A binder for this site on the 50S ribosomal protein L7ae of Tumebacillus has to accommodate two kinds of chemistry at once. Nonpolar side chains and small alanines and glycines lie among arginines, an aspartate and exposed loop backbone, so covering the greasy surface risks depriving nearby polar groups of water. All structures and binding effects described here are computed estimates that only experiments could confirm.

Target sequence: MNDGRIYNLLGLAMRAGALTAGNDACMSSVRSGKAALAVIASDTGGNAKKKYADKCKHYGVPLVELGTKDSLGHAVGKAQNAILVLTDRGFAHRILQLTGENIGGEAH

Starting binder sequence: SDEELDDLAWELYAVEYARSRAARRFQDFLQNGAPEVSAEEARRRVRDYLRDQRQFRRELRDVLRRIEEALERSQ

Folding the sequences together gives this model.
Amino acid sequence: MNDGRIYNLLGLAMRAGALTAGNDACMSSVRSGKAALAVIASDTGGNAKKKYADKCKHYGVPLVELGTKDSLGHAVGKAQNAILVLTDRGFAHRILQLTGENIGGEAH
Amino acid sequence: SDEELDDLAWELYAVEYARSRAARRFQDFLQNGAPEVSAEEARRRVRDYLRDQRQFRRELRDVLRRIEEALERSQ
């Protein structure tokens, strides 16, 4: 059942206006300092993962890998979506907390 | 259990926070955005807001019910 809680928070964040979807909008949020957390689908291509990992590290944005393009897409009302950005620190903090519980290790 | 109640308390807080944030964004739209868009777009924004507010209310009722049930179990 691992993360109905995380997907619920993503849906809440979307309806609260605290979630950005799509490659260009997410990258802009990371560069501008608006991004509190980036979420990338596990089945995203390696080049895209490296791009976001490098940019998030450079701009000090936490990045988590979870779900699939399908599951992240459903959370935002799309068929698929590879990348999401939380622009609210409260949602970001709770999601990071939950990812740490599920992995059993430290969040990155 | 205490862990169950803690998770439910976080869920309640998250729903209320999301609802409040959506309301503030809609208020800002009414004050600053609505004059800048077509009447059709403004009506769409109102319908979307109302739909989302109804969903928040259902979610609030559900989490409150679950909290009450958990409290009754703990007496």

The starting design, a 75-residue minibinder, uses two helices. On helix 1, D7 forms salt bridges with target R5 and R94, W10 lies against R94, and V15 and A18 meet target L12. Binder Y17, R21 and R25 address the target loops around G17 and D88, while helix 2 gathers D52, Q55, F56 and E59 around target R15. Substitutions are always in the binder, and each round is compared with the incumbent, the best design so far.

## Round 1: positions 11 and 59

Changing E to Y at position 11 and E to R at position 59 is predicted to impair binding. On helix 1, E11 only grazes target N8, whereas Y11 rests against N8 and L12. On helix 2, R59 reaches target L12 but gives up the salt bridge to R15. Replacing an attractive charge with a repulsive one plausibly outweighs the added packing, although the two effects are not separated. The starting design remains the incumbent.

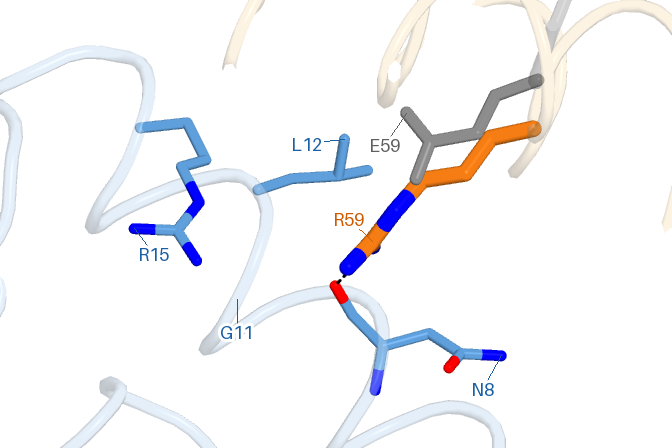
E to R at position 59 is shown with target N8, L12 and R15, with the old side chain in gray, the new one in orange and target residues in blue. Each close-up shows one of several predicted models, with close polar atoms joined by dashes; the text counts only contacts that most of the models share.

## Round 2: positions 17 and 56

With Y to E at position 17 and F to Y at position 56, the design is less likely to bind, by the model, and is set aside. No reliable pose emerges. In the incumbent, Y17 hydrogen-bonds to target D88 and lies against F91, while F56 covers target L12 and R15. Glutamate would remove a ring and bring negative charge toward D88, a likely liability, though the new hydroxyl at 56 may also contribute.

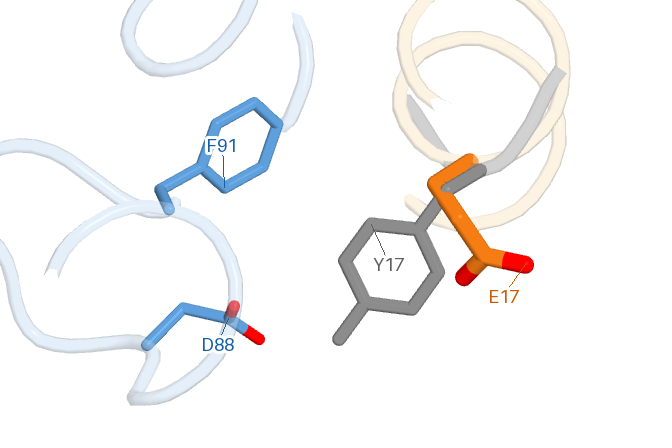
Y to E at position 17 is shown near target D88 and F91, with the variant laid onto the earlier design's pose.

## Round 3: position 14

A to H at position 14, on helix 1, is predicted to improve binding. Alanine scarcely reaches target L9, L12 and F91, while histidine sits against L9 and R94. One turn away, binder W10 gains contacts with target R5, L9 and L98. The ring appears to fill available space and help seat its neighbour. This design becomes the incumbent.

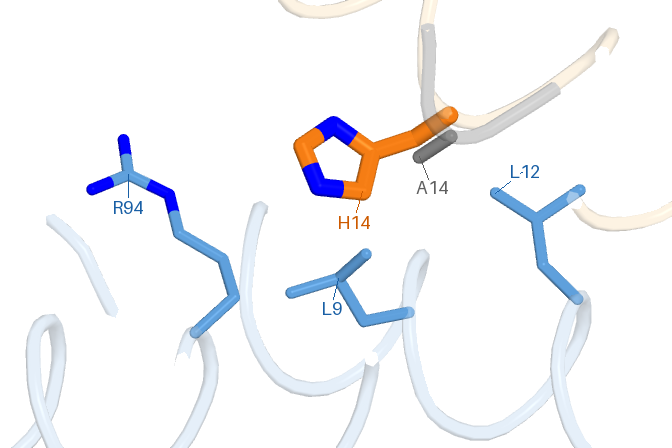
A to H at position 14 is shown with target L9, L12 and R94.

## Round 4: positions 13 and 15

The model expects impaired binding from Y to A at position 13 together with V to I at position 15, both on helix 1. Neither residue at 13 holds a steady target contact, and I15 meets target L12 just as V15 does. These contacts do not explain the decline. Neither substitution is kept.

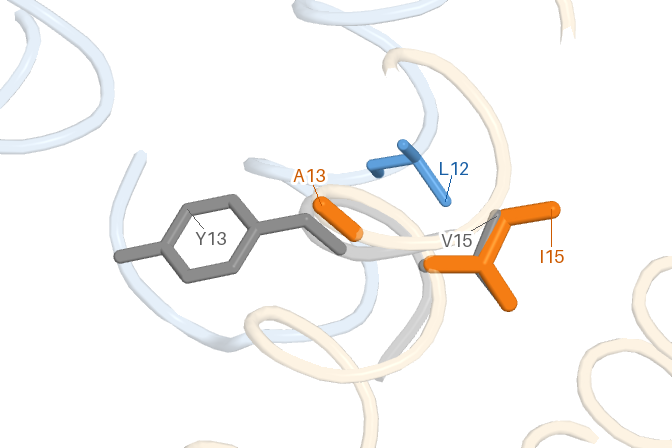
V to I at position 15 and Y to A at position 13 are shown with target L12.

## Round 5: positions 10 and 21

W to A at position 10 and R to V at position 21 leave predicted binding about the same. A10 loses the tryptophan's packing against target R5, L9, R94 and L98. V21 still touches target A16 but lacks the arginine's hydrogen bond to that backbone and its salt bridge with D88. Meanwhile, binder Y17 gains contact with target G90, and binder F56 with A16. Losses and gains may cancel, or both substitutions may matter little. The incumbent stays.

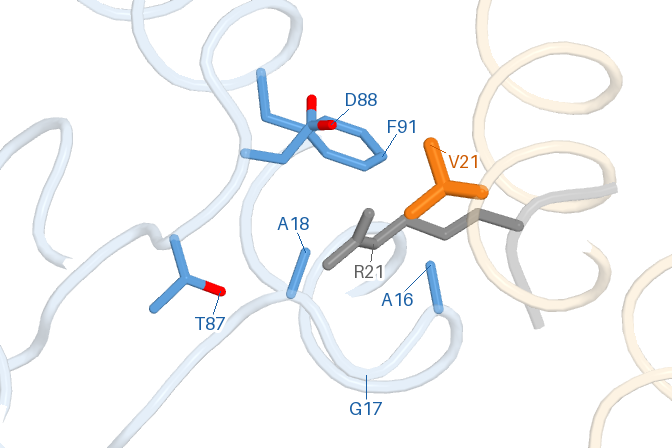
R to V at position 21 is shown with target A16, G17, A18, D88 and F91.

## Round 6: position 56

F to P at position 56 makes the design far less likely to bind, by the model. The complex can no longer be placed with confidence. Proline removes the ring that covers target L12 and R15 and, lacking a backbone NH, may also distort helix 2. The phenylalanine is retained.

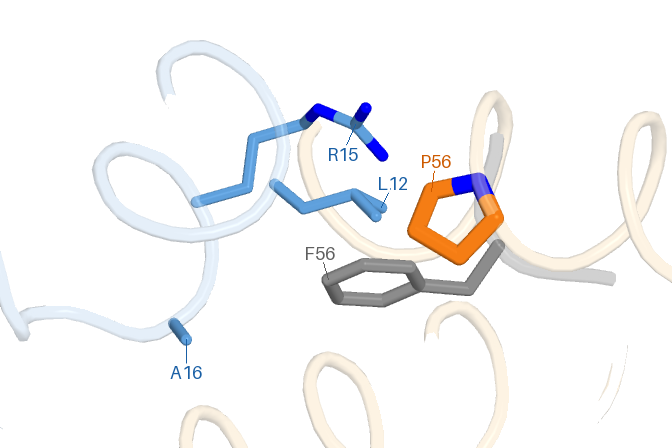
F to P at position 56 is shown near target L12, R15 and A16, with the variant laid onto the earlier design's pose.

## Round 7: position 13

On its own, Y to A at position 13 is predicted to impair binding. The position again has no lasting contact with the target, yet binder W10 loses its packing against target R5, L9 and L98. Y13 may support that tryptophan or the placement of helix 1, which could also account for round 4. The incumbent keeps Y13.

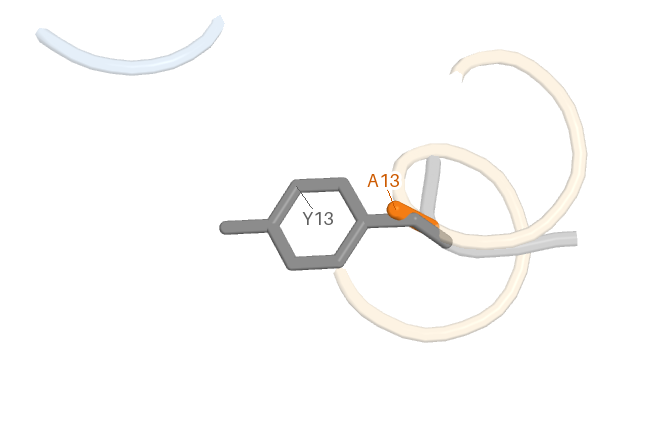
Y to A at position 13 is shown, with no target residue close enough to be drawn.

## Round 8: position 48

Predicted binding is essentially unchanged by D to R at position 48. Neither side chain at this helix 2 position engages the target consistently, which probably explains why reversing the charge is tolerated. The incumbent is not replaced.

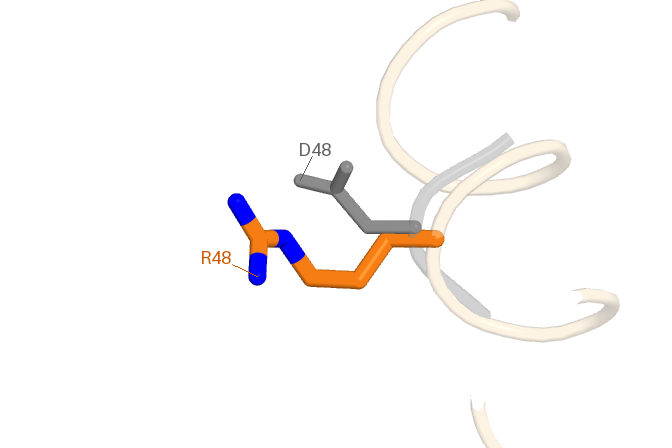
D to R at position 48 is shown, with no target residue near enough to appear.

## Round 9: positions 21, 48 and 52

Combining R to V at position 21, D to R at position 48 and D to V at position 52 is predicted to improve binding greatly. V21 trades the arginine's polar bonds for packing against target A16, D88 and F91. R48 stays clear of the target, and V52 only brushes R15, against which D52 rested. Binder W10, Y17 and F56 gain contacts with target N8, G90 and A16, respectively, while W10 leaves L98, V15 leaves L12 and Q55 leaves R15.

A compact nonpolar residue at 21 may let the helices settle better, a benefit that losing W10 could have masked in round 5. The valines are never tested alone, however, so credit belongs to the combination. All three substitutions enter the incumbent.

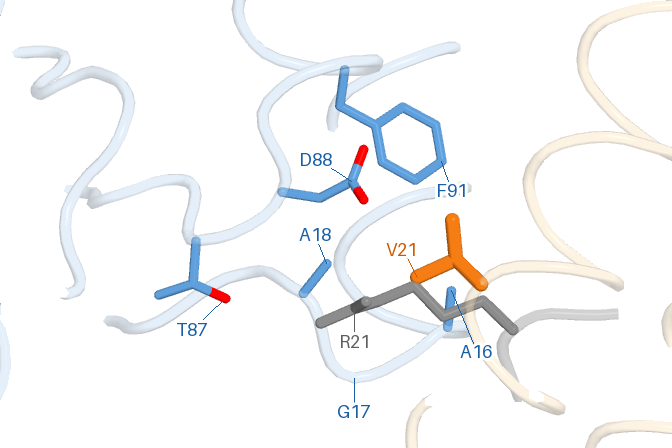
R to V at position 21 is shown among target A16, G17, A18, D88 and F91.

## Round 10: positions 56 and 59

F to Y at position 56 with E to D at position 59 yields a design less likely to bind, by the model. Y56 keeps the packing against target R15 and A16, adds L12, and hydrogen-bonds to the backbone of L12 and A16. D59 preserves the salt bridge with R15. Binder H14 also gains a hydrogen bond to target R94, and V52 and Q55 close on R15. The richer contacts do not explain the outcome, though burying a hydroxyl or shortening the acid could carry a cost. Both substitutions are dropped.

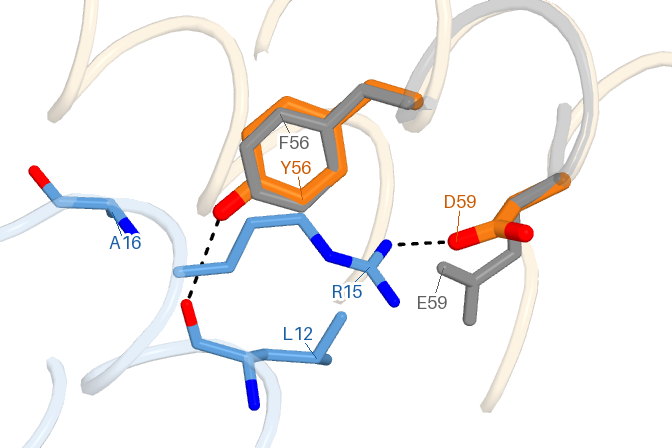
F to Y at position 56 and E to D at position 59 are shown with target L12, R15 and A16.

## Round 11: positions 14 and 22

Binding is predicted to improve with H to W at position 14 and A to S at position 22. W14 keeps the histidine's contacts with target L9 and R94 and extends to G90 and F91. S22 settles against target A16, which alanine hardly reaches. The broad indole seems well suited to this largely nonpolar patch, consistent with round 3, but its share cannot be separated from the serine's. Both are carried forward in the new incumbent.

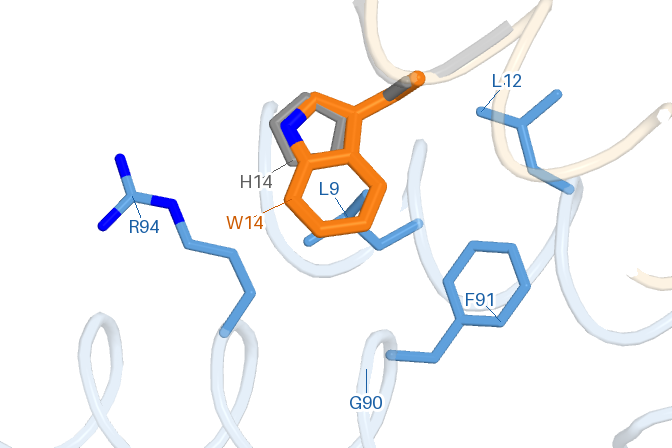
H to W at position 14 is shown with target L9, L12, G90, F91 and R94.

## Round 12: positions 18 and 21

A to Y at position 18 plus V to H at position 21 is predicted to impair binding severely. The model finds no dependable arrangement for the complex. In the incumbent, binder A18 lies against target L12, and V21 against A16, D88 and F91. Rings at these closely packed helix 1 positions probably crowd the interface, though either could be responsible. The incumbent stands.

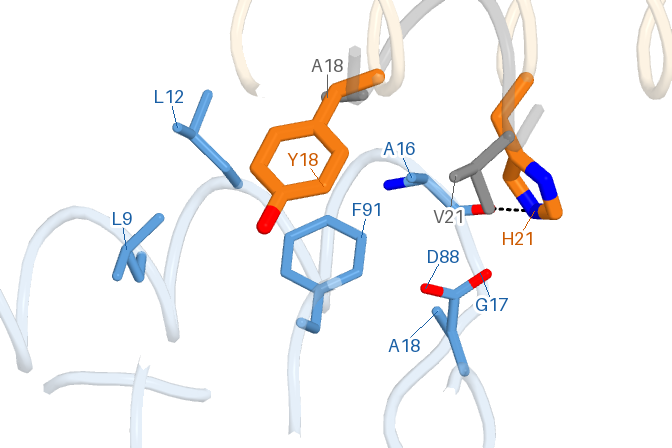
V to H at position 21 and A to Y at position 18 are shown with target L12, A16, D88 and F91.

## Round 13: positions 6 and 56

After D to T at position 6 and F to V at position 56, the design is much less likely to bind, by the model, and is discarded. T6 loses the aspartate's faint contact with target R5, and V56 loses the ring's hold on R15 and A16. Binder D7 also parts from target R5, and W10 from R5 and N8. Valine is probably too short to replace phenylalanine, but the change at 6 may share in loosening helix 1.

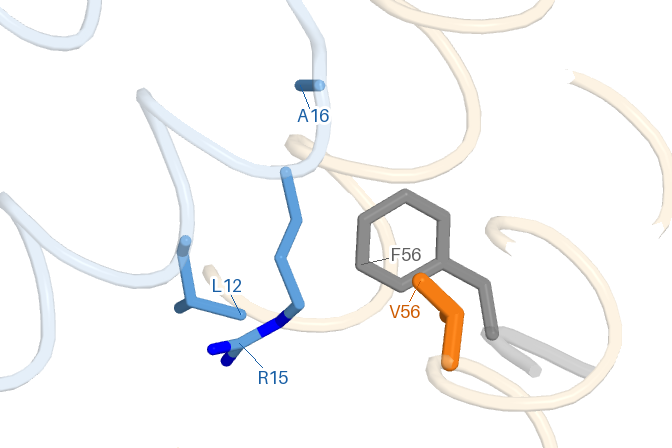
F to V at position 56 is shown with target L12, R15 and A16.

## Round 14: position 18

A large impairment of binding is predicted for A to V at position 18. Valine adds target A16 and F91 to the alanine's contact with L12. Farther along the helix, however, binder D7 loses its salt bridge with target R5, and W10 loses R5 and N8. The branched side chain may act as a wedge that shifts helix 1, in keeping with the crowding suspected in round 12. Alanine stays.

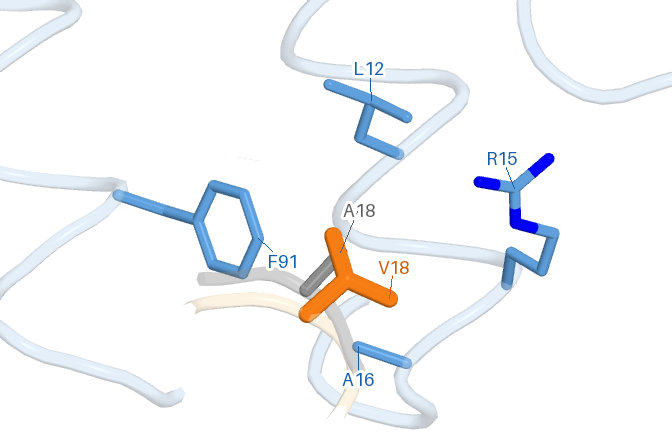
A to V at position 18 is shown with target L12, R15, A16 and F91.

## Round 15: positions 7, 17 and 25

Together, D to E at position 7, Y to H at position 17 and R to E at position 25 are predicted to impair binding sharply. The pose becomes uncertain, so only the incumbent's contacts offer guidance. There, D7 pairs with target R5, Y17 hydrogen-bonds to D88 and the G90 backbone while packing against F91, and R25 hydrogen-bonds to the G17 backbone. Histidine may fall short of the tyrosine's partners, and glutamate cannot donate a hydrogen bond as arginine does. No single cause is isolated, and none of the substitutions is kept.

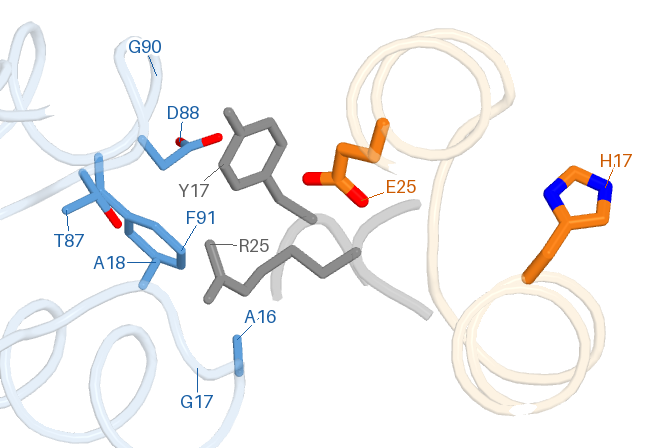
Y to H at position 17 and R to E at position 25 are shown near target G17, D88, G90 and F91, with the variant laid onto the earlier design's pose.

## Round 16: positions 7 and 56

By the model, D to W at position 7 with F to E at position 56 makes binding far less likely. W7 rests against target R5 but cannot form the aspartate's salt bridge. E56 merely skims target A16 and does not pair with R15, while binder S22 loses its contact with A16. Each substitution seems to put the wrong chemistry in place, a ring for an acid and an acid for a ring. The incumbent is unchanged.

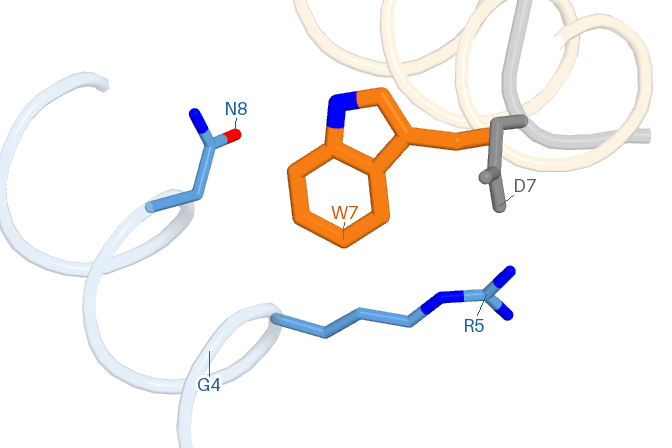
D to W at position 7 is shown with target G4, R5 and N8.

## The resulting design

The best design is the incumbent from round 11, which carries W14, V21, S22, R48 and V52. Its interface is modelled with confidence, and it is predicted to bind far better than the starting design.

Final binder sequence: SDEELDDLAWELYWVEYARSVSARRFQDFLQNGAPEVSAEEARRRVRRYLRVQRQFRRELRDVLRRIEEALERSQ

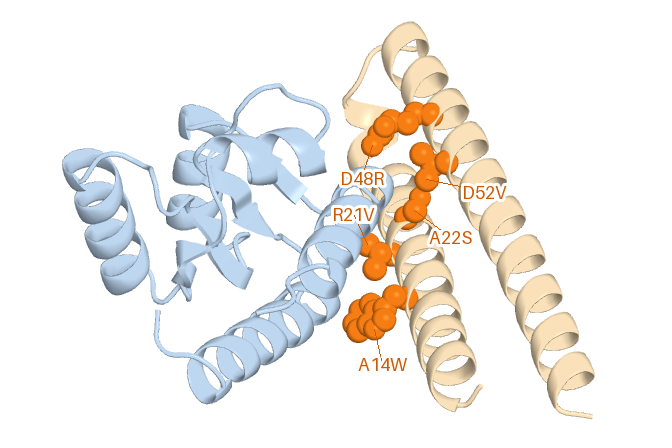
The whole final complex is shown with the target in pale blue, the binder in pale orange and side chains that differ from the start as orange spheres.

## What the target wants

The predictions favor a row of aromatic side chains on binder helix 1. W10 covers target R5, N8 and L9, W14 spans L9, G90, F91 and R94, and Y17 combines packing with hydrogen bonds to D88 and G90. Binder Y13 appears to help indirectly. Further along, small residues suit the close approach to target L12 and A16: alanine at 18 and, on evidence from combined substitutions, valine at 21 and serine at 22.

On helix 2, the predictions favor phenylalanine at 56 against target R15 and A16, since every design that replaces it fares worse. Around this core, they support keeping D7 and E59 opposite target R5 and R15, and R25 at the G17 backbone, although these positions are only changed alongside others. Position 48 accepts either charge.

The changes to avoid, by the model, are added bulk at 18, proline or loss of the ring at 56, removal of Y13 or Y17, and loss of the acids facing the target's arginines. Extra contacts at one position are no assurance of better predicted binding, especially when they come at the expense of contacts elsewhere.